Nanobody replacements against a gammaproteobacterial thioesterase

The binder covers a mostly helical surface of a thioesterase from Gammaproteobacteria, with a strand along one edge and a mixture of aromatic, aliphatic and acidic side chains. Nothing here comes from an assay: all structures and effects on binding are a model's predictions.

Target sequence: MKTTRHHERFPDLEQLRELPVQLDYVIPPEWEDRNGHVNVQFYLALFELGGWKVLEEAGVDEDWFRRHAYSFFDLEHHLHYLAEIRVGERVTTYNRVVGRSAKRFHGMYYIVNKTRGRLAGTLEYISNGVDMNLRRTAPMPDELSRALDRLHAAHQRLSWAPQLCGLMAS

Starting nanobody (VHH): EVQLQESGGGLVQAGGSLRLSCAASGSLGFGYLLGWYRQAPGKQREVVAVIISSGVTAYVDSVKGRFTISRDNAKNTVYLQMNSLKPEDTAVYYCNVDDVSKTNKREWGKGTLVTVSS

Backbone model:
Amino acid sequence: MKTTRHHERFPDLEQLRELPVQLDYVIPPEWEDRNGHVNVQFYLALFELGGWKVLEEAGVDEDWFRRHAYSFFDLEHHLHYLAEIRVGERVTTYNRVVGRSAKRFHGMYYIVNKTRGRLAGTLEYISNGVDMNLRRTAPMPDELSRALDRLHAAHQRLSWAPQLCGLMAS
Amino acid sequence: EVQLQESGGGLVQAGGSLRLSCAASGSLGFGYLLGWYRQAPGKQREVVAVIISSGVTAYVDSVKGRFTISRDNAKNTVYLQMNSLKPEDTAVYYCNVDDVSKTNKREWGKGTLVTVSS
Repeated sequence: MKTTRHHERFPDLEQLRELPVQLDYVIPPEWEDRNGHVNVQFYLALFELGGWKVLEEAGVDEDWFRRHAYSFFDLEHHLHYLAEIRVGERVTTYNRVVGRSAKRFHGMYYIVNKTRGRLAGTLEYISNGVDMNLRRTAPMPDELSRALDRLHAAHQRLSWAPQLCGLMAS
Repeated sequence: EVQLQESGGGLVQAGGSLRLSCAASGSLGFGYLLGWYRQAPGKQREVVAVIISSGVTAYVDSVKGRFTISRDNAKNTVYLQMNSLKPEDTAVYYCNVDDVSKTNKREWGKGTLVTVSS
């Protein structure tokens, strides 16, 4: 009988592999704390480096955002630190669309220590859409909202549910 | 394809400052890292500083507080401001880009020599 009830609340690595890889990255030495571990602030950096890739999967790339003068600005993060990551280890990351409103995008980002075969962290997020000309919040252009709805529908068909903190709403 | 061109190396006395520049040509995707690496004589190449596409930076401990990495998005150029230089900072400094979102391919510059005399 399994004794790790907390572990059963998070997806296992096979379930995560049902999502496309967002980031595949080897941890560089400058991310080290004094014990040779990745400092917790760099879990956010992994999200910032790879978290946008899910939008590319929706057919919306960096050039699209520039042409439409639109971007996302993060409002909320909720992190779980589940296993250590060390310098020189390989991480892979995954992004699941949870939902959206007219202006906001809600997702769950997963950080896997590929070297050790462990889910290392999760980051639930709310990102707010911004019109870059007005520098204010704005509804998503239709092409972006339809793309996110397609991704969300695809992610809803996964056999597993994301563990949400219950304190975020899009 | 991204090409990198470094400049700004030279000879400087201990305690002095230099600013390295790295101009990137070509297009970058959404997620990328730009960084400075160095290789001292007889040593392996090591990372010095990185800046990711979001603007977040990280540094090796030996340069924290002395070196600053920054980026000019309009010029597609990354900089390394090196202050309070020590003889131990003597190395060939290389610019590197890893465009994770587009090519997932590292590109390296040719390097620029920094010599810090005591």

Residues are numbered sequentially along each chain, without an antibody numbering scheme. Every replacement is made in the binder and compared with the incumbent, the best design so far.

1. What does A58N do in CDR2, where the alanine rests against target Phe42? Predicted affinity rises, and this design becomes the incumbent. Asn58 hydrogen-bonds to the backbone of target Glu30, which a methyl side chain cannot do. The binder's Ile52 also meets target Trp31, and its Asp61 forms a salt bridge with target Arg34, so the benefit may be shared among these contacts.

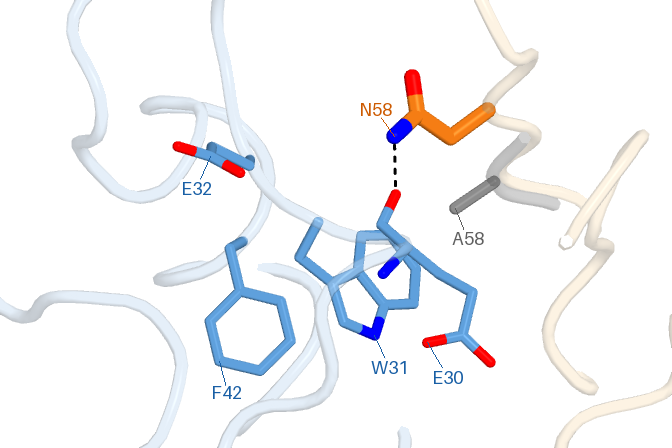
A58N near target Glu30, Trp31 and Phe42, with the old side chain gray, the new one orange and target residues blue. Only one of the repeated predictions is pictured each time, with dashes for its possible hydrogen bonds; a bond that most other predictions lack is treated as absent in the text.

2. How does Y32H + R106D fare, when Tyr32 in CDR1 only grazes target Leu49 and Arg106 in CDR3 forms a salt bridge with target Glu30? The modelled interface deteriorates sharply, and no reliable pose emerges. Aspartate would put a negative charge beside the target's carboxylate, a plausible cause, though the histidine could also contribute.

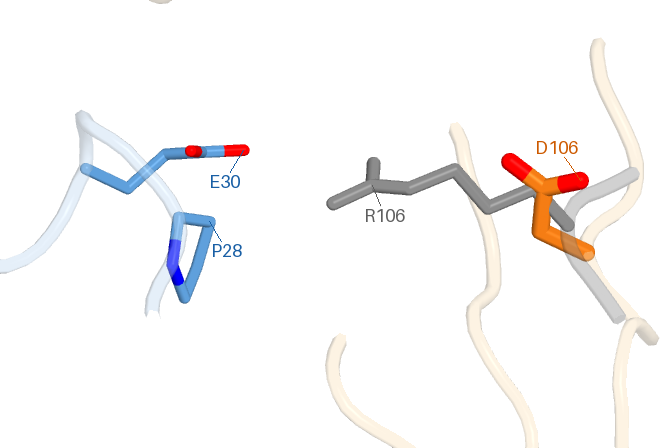
R106D laid onto the earlier design's pose, beside target Pro28 and Glu30.

3. Ser54 in CDR2 touches and hydrogen-bonds to target Glu48, so what follows from S54R? Predicted affinity stays about level, and the incumbent remains. Despite the opposite charges, no salt bridge forms, and Arg54 bonds to Glu48 through backbone. Other changes may cancel out: binder Asp98 gains a hydrogen bond to target Tyr25, while the bridge to target Arg34 disappears.

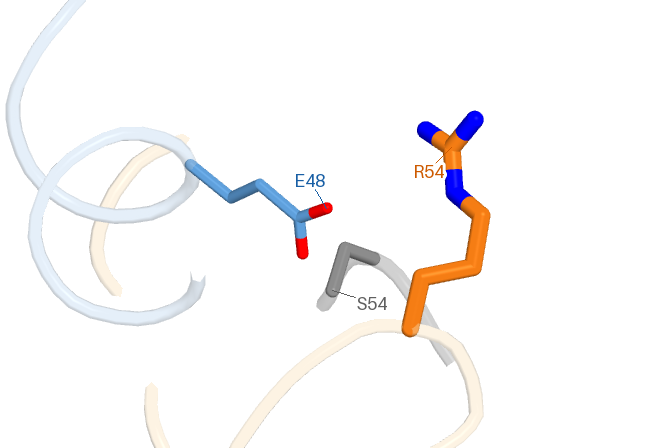
S54R beside target Glu48.

4. What comes of F30R + V56F + V100I, one replacement in each CDR? Phe30 lies against target Trp52, Glu56, Asp61, Glu62 and Phe65, Val56 brushes target Gln41 and Glu48, and Val100 rests on target Tyr25. The modelled interaction gets weaker, with no dependable pose. Arginine might seem suited to the acids, but it may give up useful aromatic packing, and either enlarged valine site could also be responsible.

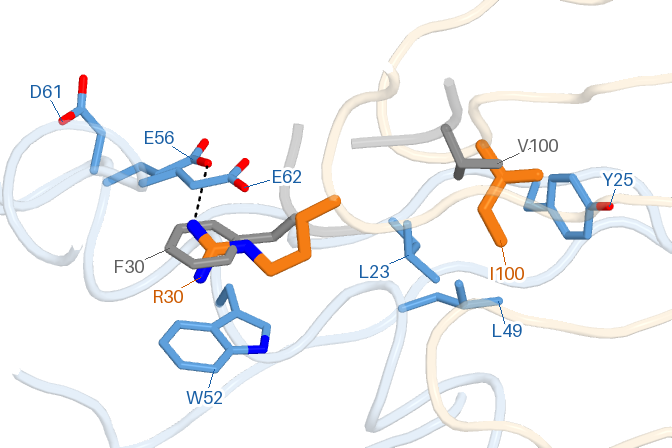
F30R and V100I with target Leu23, Tyr25, Trp52 and Glu62 among the residues drawn.

5. What happens with I52T, at a CDR2 position that contacts target Trp31 and Ala45? This replacement is expected to reduce affinity and is set aside. Thr52 hardly reaches Ala45 and leaves Trp31, and the bridge to target Arg34 is lost, although binder Asn58 gains contact with target Phe42. In this pose, the smaller, more polar side chain probably covers too little hydrophobic surface.

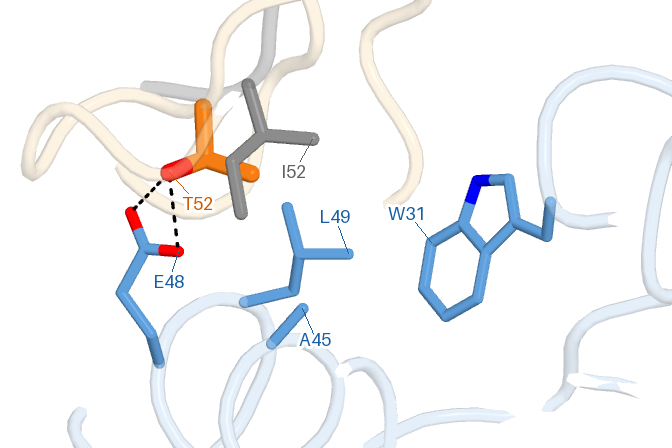
I52T near target Trp31, Ala45, Glu48 and Leu49.

6. And what of I52T + N58A + N104Q? Ile52 touches target Trp31 and Ala45, Asn58 bonds to the backbone of target Glu30, and Asn104 in CDR3 skims target Asp24. Predicted affinity rises greatly, giving a new incumbent in a shifted pose. Thr52 sits against Ala45, and the restored Ala58 against target Gln41 and Phe42. Gln104 lies on target Tyr25 and hydrogen-bonds to the backbone of target Val26, while framework Tyr37 now bonds to Trp31 in place of Glu30. Glutamine's extra reach may help secure the strand, but no design tests it alone. Threonine's effect appears to depend on the accompanying replacements.

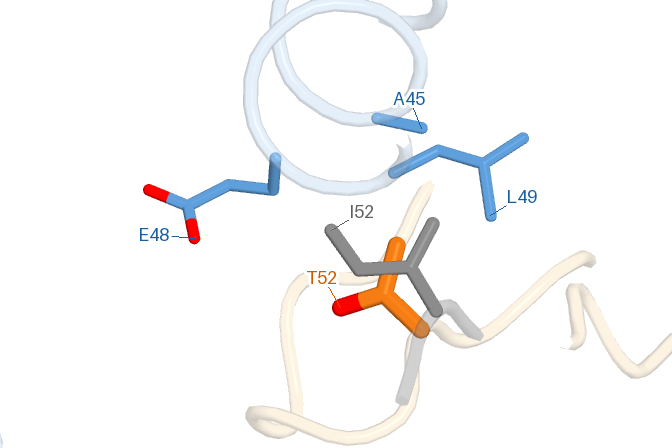
I52T near target Ala45, Glu48 and Leu49, with the old binder laid onto the new pose.

7. What is the effect of L28I + S54R, now that Leu28 in CDR1 grazes target Glu62 and Ser54 only brushes target Glu48? The modelled interface improves, and both replacements enter the incumbent. Arg54 lies along Glu48 and forms the salt bridge missing in design 3. Ile28 remains marginal, but nearby binder Phe30 gains a backbone hydrogen bond to Glu62. The shifted pose probably lets the charges pair, though the isoleucine may share the credit.

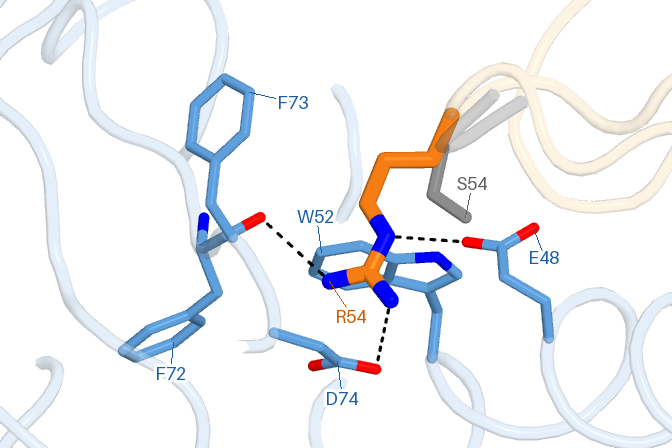
S54R with target Glu48, Trp52 and Phe72.

8. How does V50M play out in CDR2, where the valine contacts target Phe42? Predicted affinity falls, so valine stays. Met50 reaches target Trp31 as well as Phe42, but binder Val56 loses contact with target Ala45. The longer, more flexible side chain may disturb the loop's fit by more than its added contact is worth.

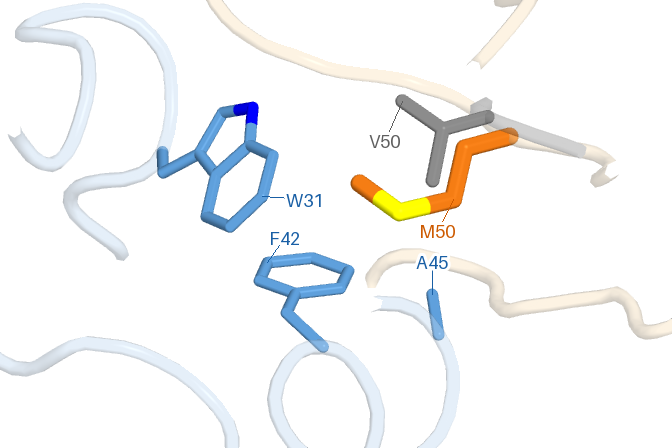
V50M beside target Trp31, Phe42 and Ala45.

9. Where does Y32R + L33Y + D98E lead? In CDR1, Tyr32 skims target Leu49 and Leu33 contacts target Trp31 and Leu49, while Asp98 in CDR3 touches and hydrogen-bonds to target Tyr25. The modelled interaction gets much weaker. Arg32 pairs with target Glu62, and Tyr33 bonds to target Glu30 and Trp31, but Glu98 scarcely meets Tyr25. Framework Tyr37 loses its bond to Trp31, and framework Arg45 its packing against Glu30. The new polar contacts seem a poor exchange for the established fit.

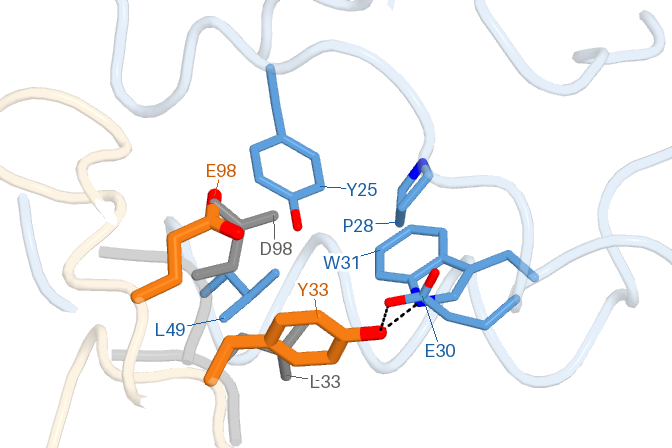
L33Y and D98E with target Tyr25, Glu30, Trp31 and Leu49.

10. What does F30N + Y32G + V100F bring? Phe30 rests on target Trp52, Glu62 and Phe65, Tyr32 grazes target Leu49, and Val100 contacts target Leu23, Tyr25 and Leu49, with a backbone hydrogen bond to target Lys53. The modelled interface deteriorates badly. Asn30 leaves the aromatic patch for target Glu56, and Phe100 keeps the valine's packing partners without its hydrogen bond. Lost aromatic contact is a likely cause, and Gly32, still marginal, might loosen CDR1.

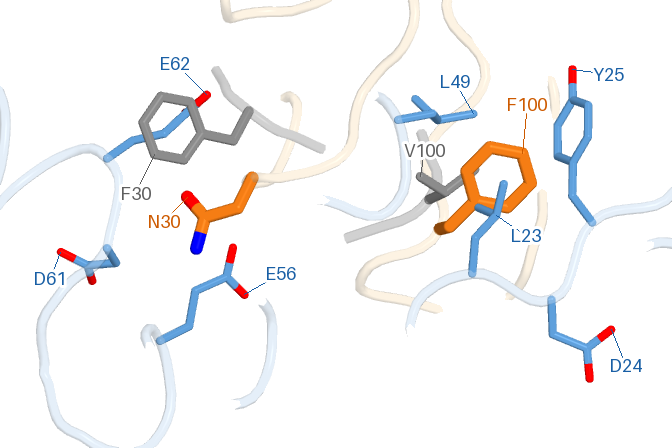
V100F and F30N with target Leu23, Tyr25, Leu49, Glu56 and Glu62.

11. What about V100A alone, given the valine's contacts with target Leu23, Tyr25, Leu49 and Lys53? Predicted affinity barely moves, and the incumbent stands. Ala100 retains Tyr25 and Leu49 but loses the other two, while binder Thr52 picks up Leu49. A methyl group appears to be enough here.

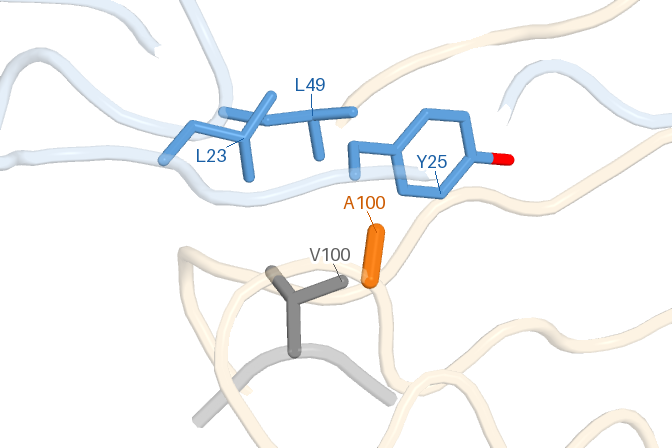
V100A beside target Leu23, Tyr25 and Leu49.

12. How does CDR3 respond to D98E + Q104G + R106D? Asp98 bonds to target Tyr25, Gln104 lies on Tyr25 and Val26 and bonds to the latter's backbone, and Arg106 touches target Pro28 and pairs with target Glu30. The combination is expected to reduce affinity drastically, and its pose is uncertain. Lengthening one side chain, removing another and reversing a charge probably undo the loop's hold, in shares that cannot be separated.

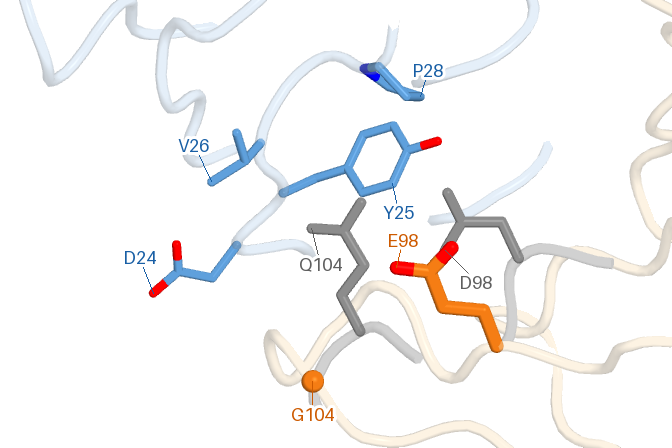
D98E and Q104G with target Asp24, Tyr25, Val26 and Pro28.

13. Tyr59 in CDR2 makes a backbone hydrogen bond to target Gln41, so what does Y59I do? The modelled interaction is essentially unchanged, and the replacement is not adopted. Ile59 makes the same bond, presumably because a main-chain contact asks little of the side chain.

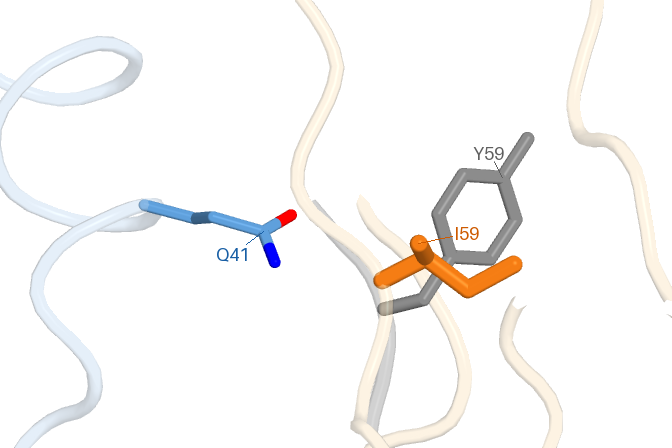
Y59I beside target Gln41.

14. What results from V50T + V56I in CDR2, where Val50 meets target Phe42 and Val56 lies against target Leu44, Ala45 and Glu48? Predicted affinity falls steeply, and the pose moves. Thr50 leaves Phe42, Ile56 trades Glu48 for Phe42, and binder Leu33 loses target Trp31 and Leu49. Either a hydroxyl at a hydrophobic contact or extra bulk against the helix could unseat the binder.

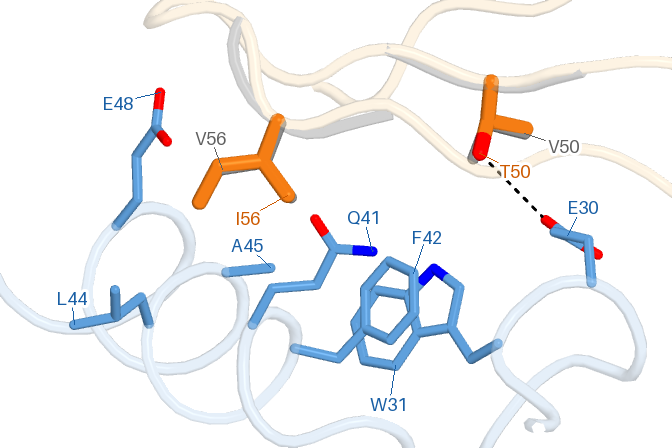
V56I and V50T with target Phe42, Leu44, Ala45 and Glu48, the old binder laid onto the new pose.

15. What difference does I28V make, when this CDR1 isoleucine only skims target Glu62? The modelled interface holds about steady, and isoleucine is kept. Val28 has no consistent target contact, which suggests that the position contributes little directly.

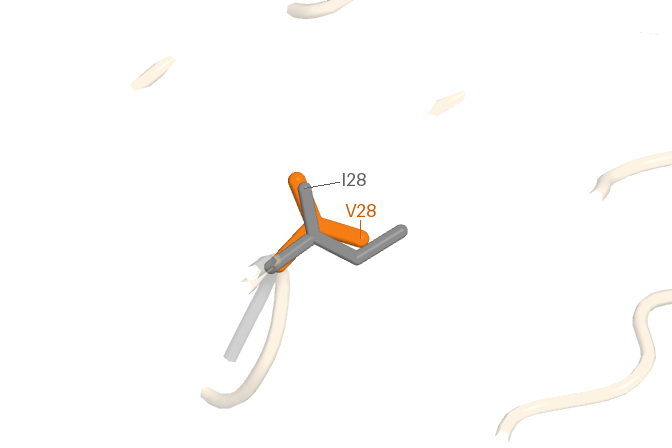
I28V, with no target residue close enough to be drawn.

16. How does Y32L + T52H + A58Q turn out? Tyr32 brushes target Leu49, Thr52 contacts target Ala45 and Glu48, and Ala58 sits against target Gln41 and Phe42. The modelled interaction gets far weaker, and no trustworthy pose is found. Two larger side chains may crowd CDR2 against the helix, though the loss of Tyr32 could matter too.

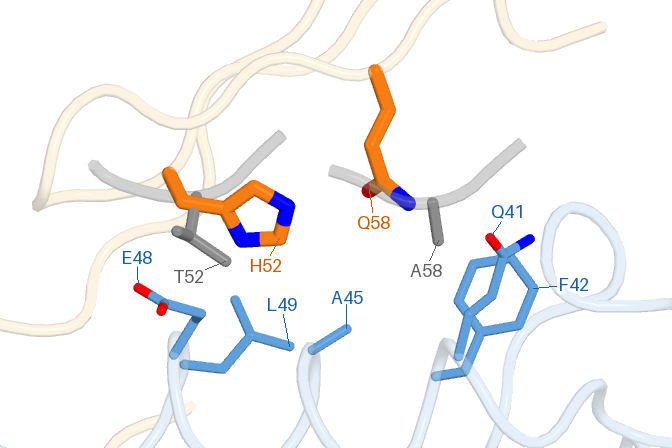
T52H and A58Q with target Gln41, Phe42, Ala45 and Glu48.

17. What follows from F30Y + R106N, with Phe30 on target Trp52, Glu62 and Phe65, and Arg106 on target Pro28 and Glu30? Predicted affinity falls a long way. Tyr30 keeps Glu62 and hydrogen-bonds to target Arg66 but leaves both aromatic partners, while Asn106 makes no lasting contact. The hydroxyl may draw the ring off its patch, and a short neutral amide cannot replace the salt bridge, so either could be costly.

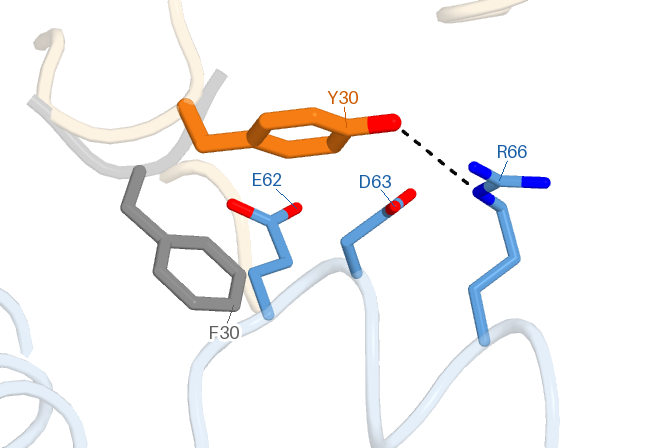
F30Y near target Glu62, Asp63 and Arg66, with the old binder laid onto the new pose.

18. What does L33V + R106V do, where Leu33 spans target Trp31 and Leu49, and Arg106 touches target Pro28 and pairs with target Glu30? The modelled interface deteriorates severely, leaving no reliable pose. Valine may be too short to span the first site, and it has no charge to offer at the second.

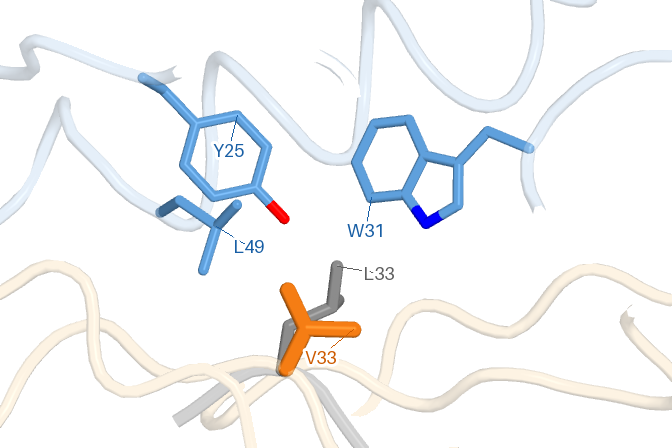
L33V with target Tyr25, Trp31 and Leu49.

Design 7 is the best overall, with a confidently modelled interface and much higher predicted affinity than the start. It carries L28I + I52T + S54R + N104Q, with position 58 back at alanine.

Final sequence: EVQLQESGGGLVQAGGSLRLSCAASGSIGFGYLLGWYRQAPGKQREVVAVITSRGVTAYVDSVKGRFTISRDNAKNTVYLQMNSLKPEDTAVYYCNVDDVSKTQKREWGKGTLVTVSS

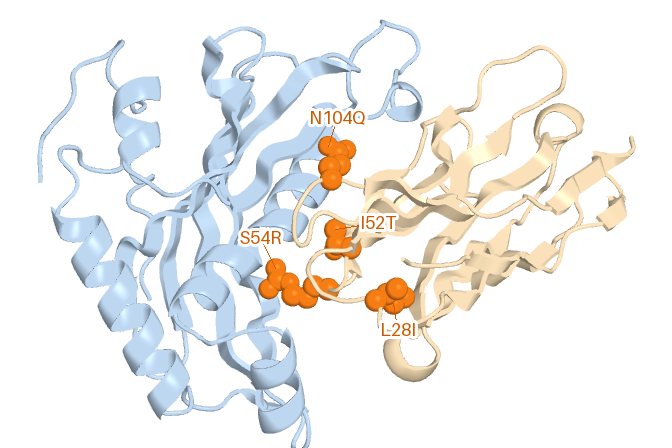
The final complex, target pale blue and binder pale orange, with side chains that differ from the start as orange spheres.

The predictions favor a binder that meets the target's acids with well-placed arginines: Arg54 at Glu48, and Arg45 and Arg106 at Glu30. Hydrophobic contact comes from binder Phe30 on target Trp52 and Phe65, and binder Leu33 between target Trp31 and Leu49. Compact side chains in CDR2, namely Val50, Thr52, Val56 and Ala58, suit the target helix from Gln41 to Glu48. At the target's strand, binder Asp98 and Gln104 supply hydrogen bonds to Tyr25 and the Val26 backbone. Binder positions 28, 59 and 100 tolerate valine, isoleucine and alanine respectively.

The same predictions discourage extra bulk at binder position 50 and probably elsewhere along that helix, as well as polar replacements for Phe30 and loss of the charge at 106. Every design that replaces the binder's Phe30, Tyr32, Leu33, Asp98 or Arg106 has lower predicted affinity, but none of these was changed alone, and Tyr32's scant contact does not explain its place among them. Preferences also seem to depend on the pose, since Thr52 and Arg54 feature in the best design although neither helps alone in the earlier one.